The target is a TfoX/Sxy family DNA transformation protein from Bacteroidota, possibly a single domain of it.

Target sequence: MNTLSNIKNIGPKTVQMLHDIGISSLEDLLQADYREIKKRLIARGIRPHLNMFYAIEMGLQNRTWHSITEQEKREIQHILGMAE

Starting nanobody, numbered sequentially along the chain: QVQLQESGGGLVAAGGSLRLSCAASGNTSLIAVMGWYRQAPGKERELVASISVGGITNYADSVKGRFTISRDNAKNTVYLAMASLKPEDTAVYYCAALDALSPSSTLGGDGGDLYWGQGTQVTVSS

Folding the sequences together gives this model.
């Protein structure tokens, strides 16, 4: 449980949402496909928001939330098929 | 620990192409980003390209449009496809990996907790 909470930008609400969809460790998150995470959230009635994926990506890279570039945001948007 | 092994370097004429490979082995489960740095004689090591496990890429301005980083589905090997090579690209190319729990601050930083390969020479003749 606490391994996910050691990641930058990832607060208790995000940790709980990841646990609810079967992602309980950092290793689980590093192996997860963002498209599959989106799918599992929708199946649980949770609306996926781009800011959560931005926070996860920056956290996995050990970067602060605000360091994400517009190019990186567009890549994430493309992967997820989501618009701002 | 993580071991990184580069391959694919060599001598090539200007305008040519090379493909570098980097295989990661050992305790690879926490690797979050892999990438390539290069160092020409008398110059500082610089980031060339990186790719995260989420598939997010970054490139140095000097190589954008000419180099492409990719990873295989197992996420233990990354590739650098280099096209339209110039004599200025001559350098030792090093594979690097970032651990997700590393205190490193940026992809372009020399964050101290990066894993490094031994390097592979790329020489572009005019």
């Amino acid at each position: 449980m606490n391994t996910l909470s050691n990641i930058k930008n990832i607060g208790p609400k995000t940790v709980q949402m990841l646990h609810d969809i079967g992602i309980s460790s950092l290793e689980d998150l590093l192996q997860a496909d963002y498209r599959e995470i989106k799918k599992r959230l929708i199946a649980r009635g949770i609306r996926p928001h781009l800011n959560m994926f931005y926070a996860i990506e920056m956290g996995l890279q050990n970067r602060t939330w605000h360091s994400i570039t517009e190019q990186e945001k567009r890549e994430i948007q493309h992967i997820l098929g989501m618009a701002e | 620990q993580v071991q990184l092994q580069e391959s694919g370097g060599g001598l090539v004429a200007a305008g040519g192409s090379l493909r570098l490979s980097c295989a990661a082995s050992g305790n690879t489960s926490l690797i979050a980003v892999m990438g390539w740095y290069r160092q020409a004689p008398g110059k500082e090591r610089e980031l060339v390209a990186s790719i995260s496990v989420g598939g997010i890429t970054n490139y140095a301005d000097s190589v954008k449009g000419r180099f492409t980083i990719s990873r295989d589905n197992a996420k233990n090997t990354v590739y650098l496809a280099m096209a339209s090579l110039k004599p200025e690209d001559t350098a030792v190319y090093y594979c690097a990996a970032l651990d997700a729990l590393s205190p490193s601050s940026t992809l372009g930083g020399d964050g101290g907790d990066l894993y490094w390969g031994q390097g592979t020479q790329v020489t572009v003749s005019s």

Every structure and outcome here is computed, so each verdict reflects a prediction and not a laboratory measurement.

Problem. The starting nanobody is our reference. What does the swap I56L in CDR2 do?

Solution. The mutant is a much poorer predicted binder. The binder's Ile56 packs against the target's helical Glu57, Glu72, Glu75 and Ile76. Leucine misses Glu75, and the neighbouring Thr57 and Asn58 lose hydrogen bonds to target Gln71, Glu75 and Glu72. The two side chains are isomers, so shape probably matters here.

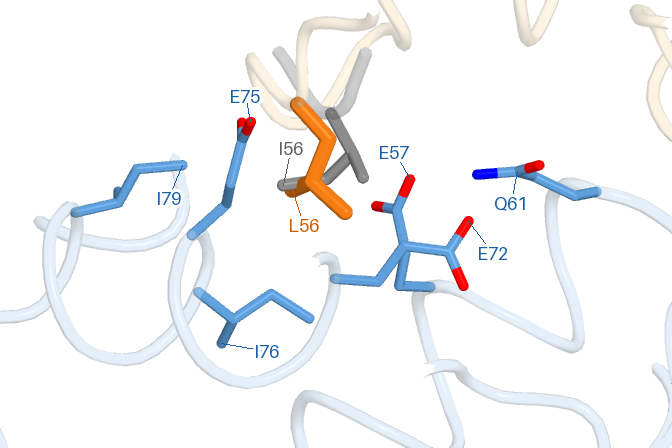
I56L, with the old side chain gray, the new one orange, and target residues including Glu57, Glu72, Glu75 and Ile76 blue. Dashes in these pictures mark polar contacts in a single prediction; a bond that most other predictions lack is treated as absent in the text.

Problem. How does G54N in CDR2 fare together with S104T in CDR3?

Solution. This mutant is a better predicted binder and becomes the reference. Gly54 hardly reaches the target, whereas Asn54 hydrogen-bonds to its Tyr34 and Glu57 and packs against Tyr34. The binder's Ala32 also meets target Leu60, while Thr104 gives up serine's backbone hydrogen bond to target Asn62. An amide that can both donate and accept hydrogen bonds is a plausible source of the gain, though neither swap is tested alone.

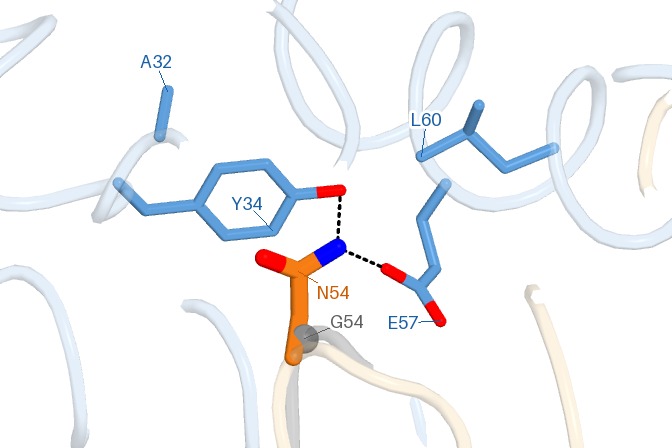
G54N beside target Ala32, Tyr34, Glu57 and Leu60.

Problem. What follows from V33D in CDR1 with P103N in CDR3?

Solution. We get a poorer predicted binder. Asp33 rests against target Gln61 as valine does, but brings a charge that may be costly to bury. Asn103 loses proline's backbone hydrogen bond to target Asn62, only grazing it and Lys8. The binder's Val53 gains target Leu30, while its Ala32 leaves Leu60. Either swap could be responsible.

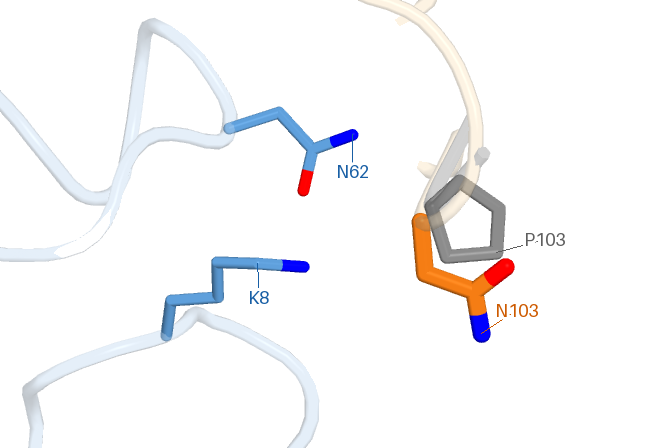
P103N near target Lys8 and Asn62.

Problem. Suppose we combine I56N in CDR2 with T106S in CDR3. What happens?

Solution. The result is a far poorer predicted binder. Asn56 hydrogen-bonds to target Glu75 and the backbone of Glu72, but no longer packs against Ile76. Ser106, a methyl group short of threonine, loses its packing on target Asn62. The new hydrogen bonds apparently cannot repay the lost packing at one or both sites.

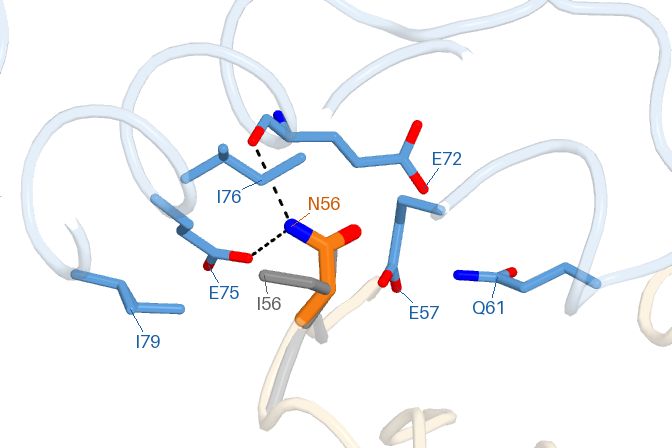
I56N among target Glu57, Glu72, Glu75 and Ile76.

Problem. Where do L30F in CDR1 and S52N in CDR2 take us?

Solution. They make a much poorer predicted binder. Phe30 keeps leucine's contacts with target Leu26, Glu27 and Leu30, and Asn52 keeps serine's hydrogen bond to target Glu57. But the binder's Asn54 trades its bonds to Tyr34 and Glu57 for one to the Tyr34 backbone, and its Ser29 loses a bond to Glu27. Although Asn58 gains packing on target Glu72, the larger side chains seem to displace their neighbours.

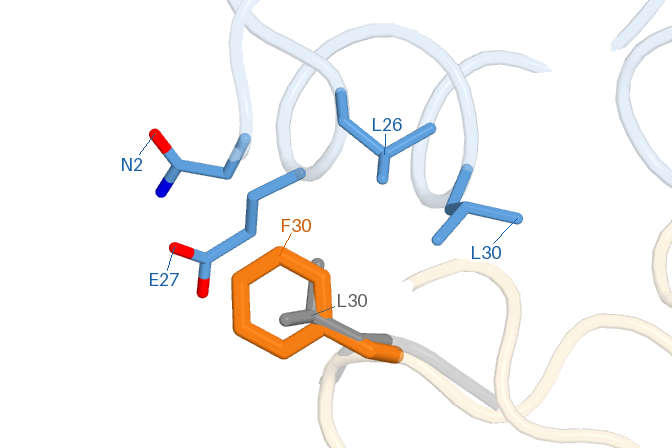
L30F beside target Leu26, Glu27 and Leu30.

Problem. What about S105G alone, in CDR3?

Solution. It yields a better predicted binder, our new reference. The hydrogen bond from position 105 to target Asn62 uses the binder's backbone, so it survives removal of the side chain. Next door, Thr106 exchanges packing on Asn62 for a hydrogen bond to the backbone of target Gln61. Glycine's flexibility may let the loop settle this way.

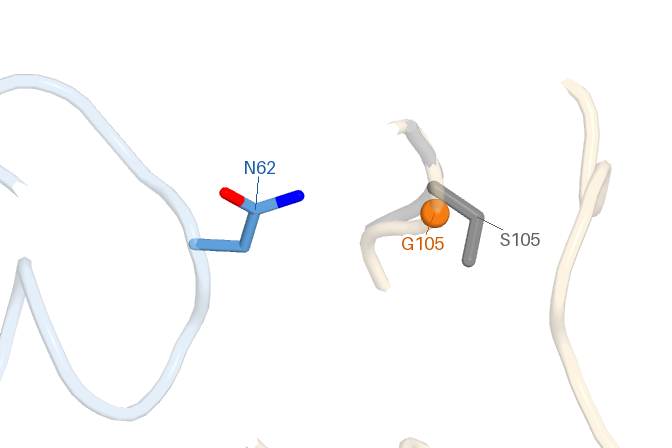
S105G next to target Asn62.

Problem. How does the reference respond to A32I in CDR1 and N54W in CDR2?

Solution. The mutant is a far poorer predicted binder. Ile32 adds target Leu30 to alanine's contact with Leu60. Trp54 packs against the target's Leu29, Tyr34, Ile56 and Leu60 and bonds to the backbone of its Ala32, but forfeits asparagine's hydrogen bonds to Tyr34 and Glu57. In CDR3, Leu101 leaves target Leu26 and Ser102 loses its bond to Asn62. The added bulk may shift the whole binder.

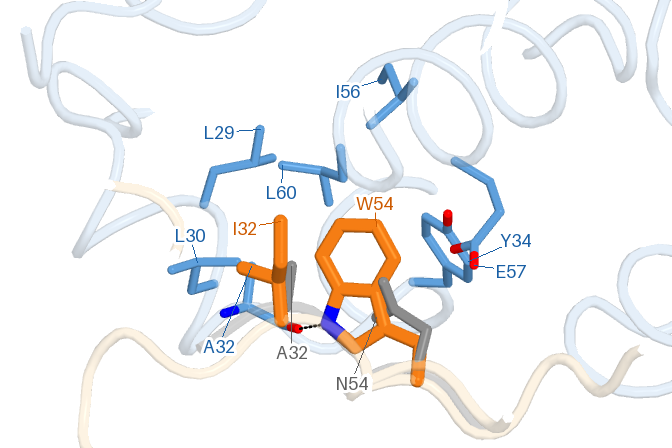
N54W and A32I with target Leu29, Leu30, Tyr34, Glu57 and Leu60.

Problem. What is the effect of N58H in CDR2?

Solution. Predicted binding is about the same, and the reference stays. Asn58 hydrogen-bonds to target Glu72, which histidine merely brushes. That bond appears dispensable, perhaps because water can satisfy both partners equally well.

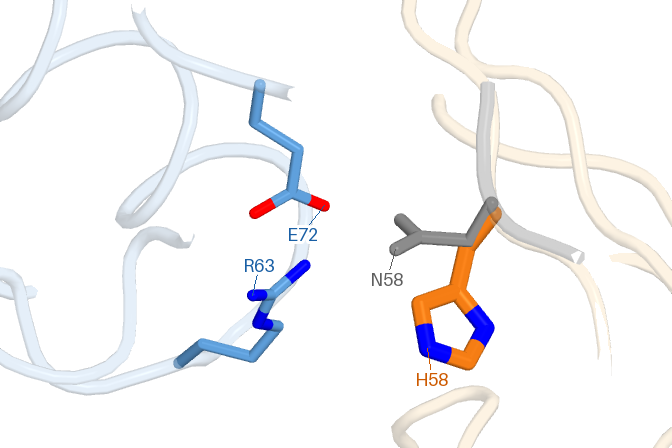
N58H near target Arg63 and Glu72.

Problem. Take V33L in CDR1 with S52D in CDR2. How do they compare with the reference?

Solution. Together they give a much poorer predicted binder. In the reference, Val33 packs against target Gln61 and Ser52 hydrogen-bonds to target Glu57. The mutant cannot be placed reliably, so its contacts are unknown. Aspartate might repel Glu57, and leucine might crowd Gln61.

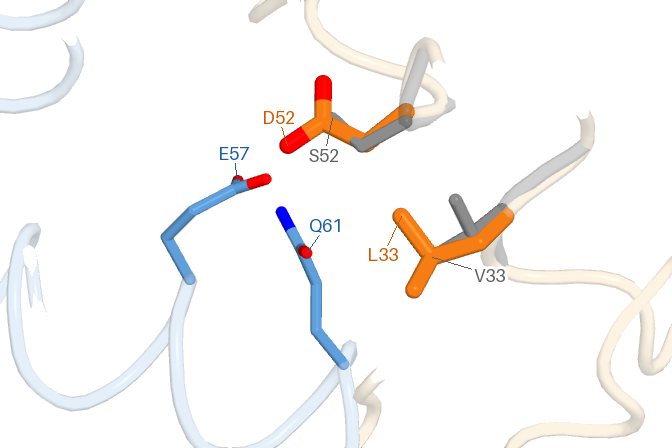
S52D and V33L laid onto the reference pose, beside target Glu57 and Gln61.

Problem. What comes of S29N in CDR1 plus I56Y in CDR2?

Solution. A far poorer predicted binder results, with no trustworthy docking position. In the reference, Ser29 only skims target Glu27 and Leu30, while Ile56 nestles among three glutamates and Ile76. A tyrosine ring may not fit there, though Asn29 cannot be cleared.

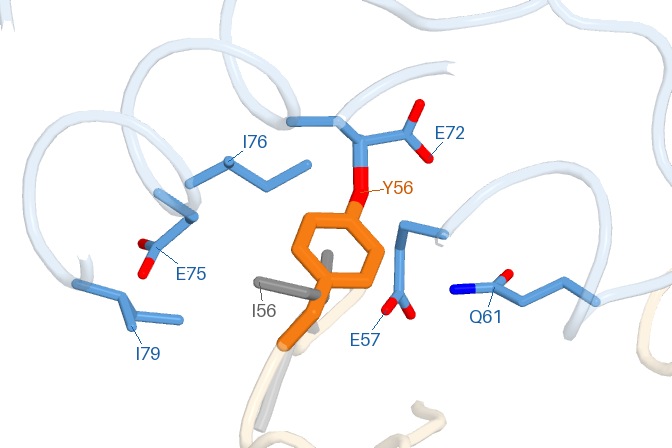
I56Y with target Glu57, Glu72, Glu75 and Ile76.

Problem. How does the single swap S102G in CDR3 turn out?

Solution. This one is a poorer predicted binder. Ser102 makes a backbone hydrogen bond to target Asn62, but Gly102 holds no lasting contact. The binder's Thr106 also reverts from its bond with Gln61 to packing on Asn62. A further glycine may leave the loop too loose.

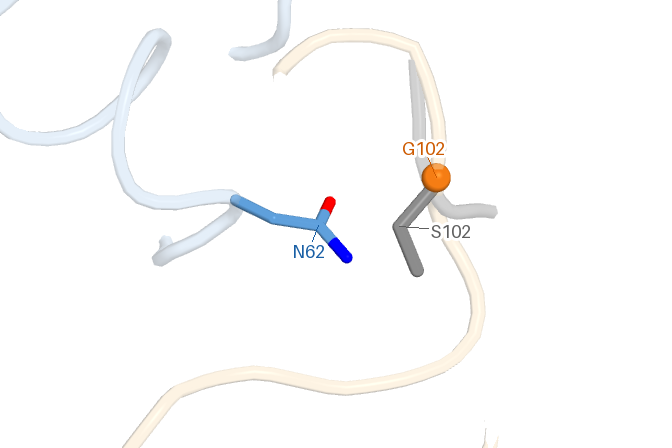
S102G near target Asn62.

Problem. What if CDR2 carries both N54F and I56L?

Solution. That makes a much poorer predicted binder. Phe54 packs against the target's Leu29, Ala32, Tyr34 and Leu60, but its ring cannot replace asparagine's hydrogen bonds to Tyr34 and Glu57. Leu56 keeps all of isoleucine's partners this time, so its contacts show no defect. Since I56L is costly alone, we cannot tell how much phenylalanine adds to the loss.

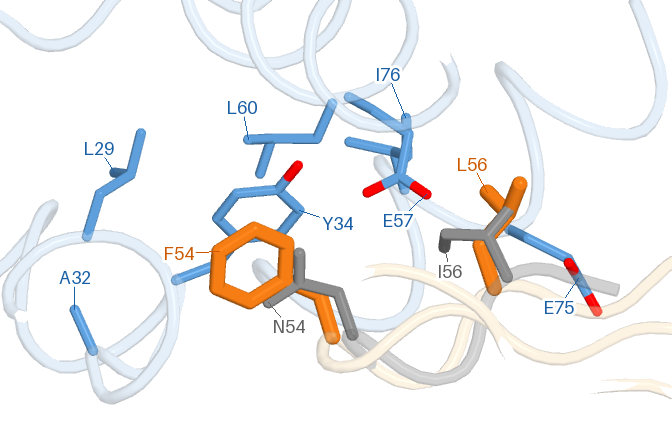
N54F and I56L with target Leu29, Tyr34, Glu57, Leu60, Glu75 and Ile76.

Problem. What do A100P and P103Q, both in CDR3, do?

Solution. The pair gives a better predicted binder and is carried into the reference. Ala100 touches target Leu26 and Leu30, whereas Pro100 packs against Ile7, Leu26 and Leu60. The binder's Leu101 also reaches Ile7, and its Leu98 reaches Asn62, though its Leu30 leaves target Leu30. Pro103 by now only grazes Asn62, and Gln103 forms a backbone hydrogen bond to it as Ser102 loses one. Proline's rigid, nonpolar ring plausibly suits the hydrophobic patch, but the credit cannot be divided.

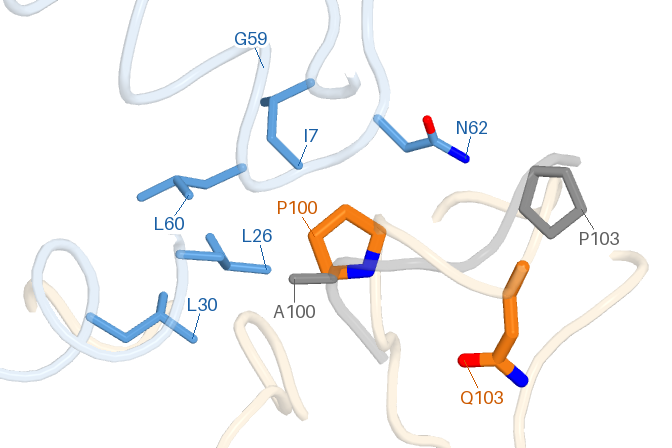
A100P and P103Q with target Ile7, Leu26, Leu60 and Asn62.

Problem. How do I31V in CDR1 and L98Y in CDR3 perform?

Solution. The mutant is a poorer predicted binder. Ile31's faint contact with target Leu30 disappears with valine, while Tyr98 keeps leucine's partners, Gln61 and Asn62. The binder's Leu30 regains target Leu30, but Pro100 loses Ile7 and Leu60, and Leu101 loses Ile7. The larger ring may lift CDR3 off that patch, although valine could contribute.

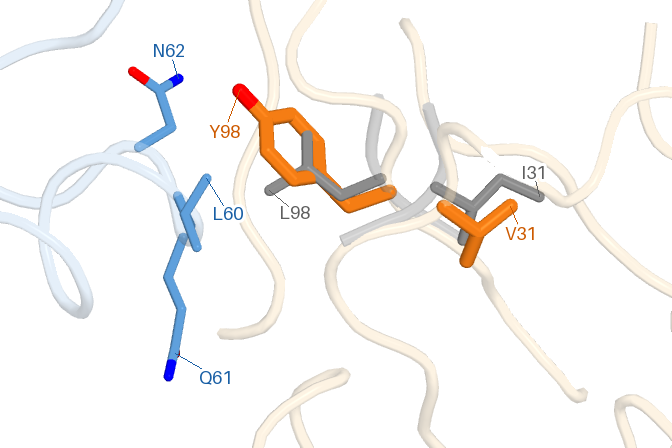
L98Y and I31V with target Leu60, Gln61 and Asn62.

Problem. What happens with S52Q and N54S together in CDR2?

Solution. We obtain a far poorer predicted binder. Gln52 leans on target Glu57 without serine's hydrogen bond, and Ser54 scarcely reaches Tyr34 or Glu57. The binder's Ile56 also loses Glu72, and its Pro100 loses Ile7. Both new residues are polar, but one seems too long and the other too short to keep the bonds.

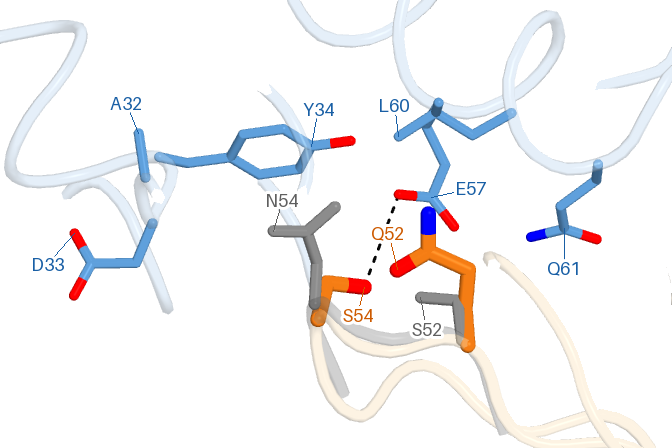
N54S and S52Q beside target Tyr34, Glu57 and Gln61.

Problem. How does I56R in CDR2 fare on its own?

Solution. It is a much poorer predicted binder. Despite the nearby target glutamates, Arg56 forms no salt bridge. It packs on Glu57 and Ile79, abandoning Glu72, Glu75 and Ile76. The binder's Ser52 loses its bond to Glu57, and Asn54 comes away from Tyr34. Fit appears to count for more here than complementary charge.

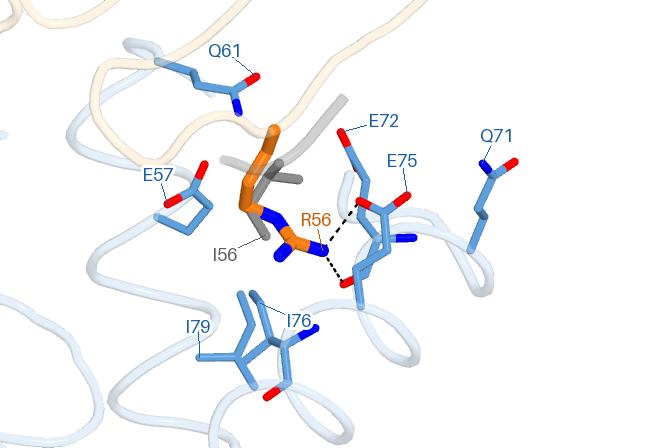
I56R among target Glu57, Glu72, Glu75, Ile76 and Ile79.

Problem. What do we get from I31W in CDR1 with N58W in CDR2?

Solution. The outcome is a far poorer predicted binder. Trp31 finds no stable contact, and Trp58 loses the hydrogen bond to target Glu72. The binder's Ser52 gains Gln61, but its Ser29 leaves Glu27 and its Leu30 leaves both Leu26 and Glu27. Because N58H shed the same bond harmlessly, the disturbance of CDR1 is the likelier cause.

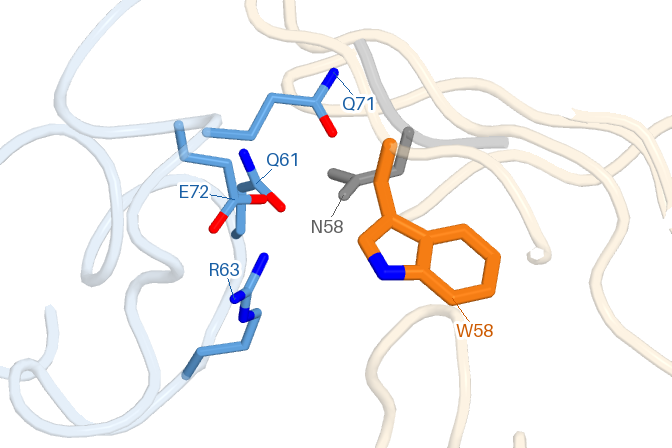
N58W near target Gln61, Arg63, Gln71 and Glu72.

Problem. What is the result of I31V in CDR1 with I56T in CDR2?

Solution. This mutant is a much poorer predicted binder. Its placement is too uncertain to reveal contacts. Threonine branches like isoleucine but is smaller and polar, so it may fill the space beside target Ile76 badly. Ile31 touches the target only lightly, yet its swap is never tested alone and may share the blame.

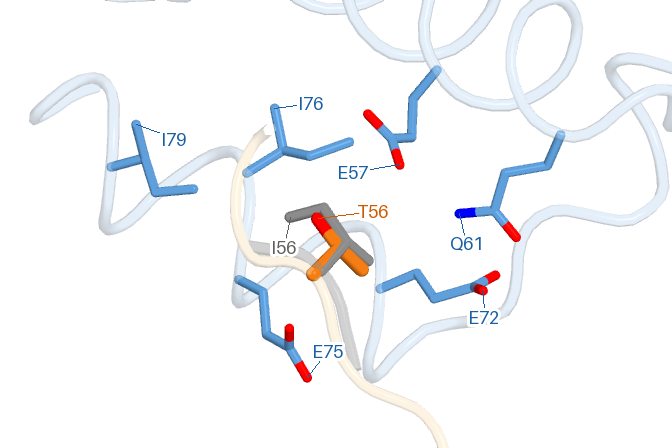
I56T laid onto the reference pose, with target Glu57, Glu72, Glu75 and Ile76.

The best design carries G54N, A100P, P103Q, S104T and S105G. It is a far better predicted binder than the start, with a confidently modelled interface.

Its sequence is: QVQLQESGGGLVAAGGSLRLSCAASGNTSLIAVMGWYRQAPGKERELVASISVNGITNYADSVKGRFTISRDNAKNTVYLAMASLKPEDTAVYYCAALDPLSQTGTLGGDGGDLYWGQGTQVTVSS

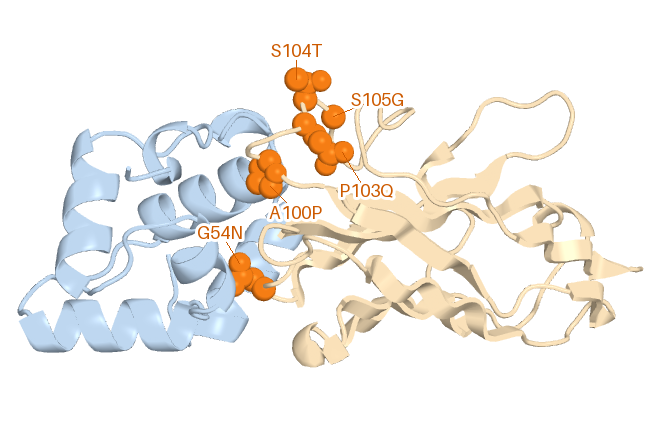
The final complex, with the target pale blue, the binder pale orange and the side chains that differ from the start as orange spheres.

For this target, the predictions favor a closely fitted CDR2. Keep isoleucine at binder position 56, against target Glu57, Glu72, Glu75 and Ile76: every mutant replacing it falls far behind, including those with leucine or arginine alone. Short polar side chains, Ser52 and Asn54, supply hydrogen bonds to Glu57, and Asn54 also engages Tyr34. Position 58 tolerates histidine.

The target's hydrophobic surface favors modest nonpolar residues, with Pro100 and Leu101 around its Ile7 and Leu26, and the binder's Leu30, Ala32 and Val53 on its Leu26, Leu60 and Leu30, respectively. Target Gln61 and Asn62 take packing from Val33 and Leu98, and hydrogen bonds from Thr106 and the backbones of Gln103 and Gly105. Glycine helps at 105 but hurts at 102.

The predictions argue against large aromatic rings at binder positions 30, 31, 54, 56 and 98, and against aspartate at 33 or 52, though all of that evidence comes from paired swaps. They favor keeping the neighbouring contacts intact over adding bulk or charge at any one site.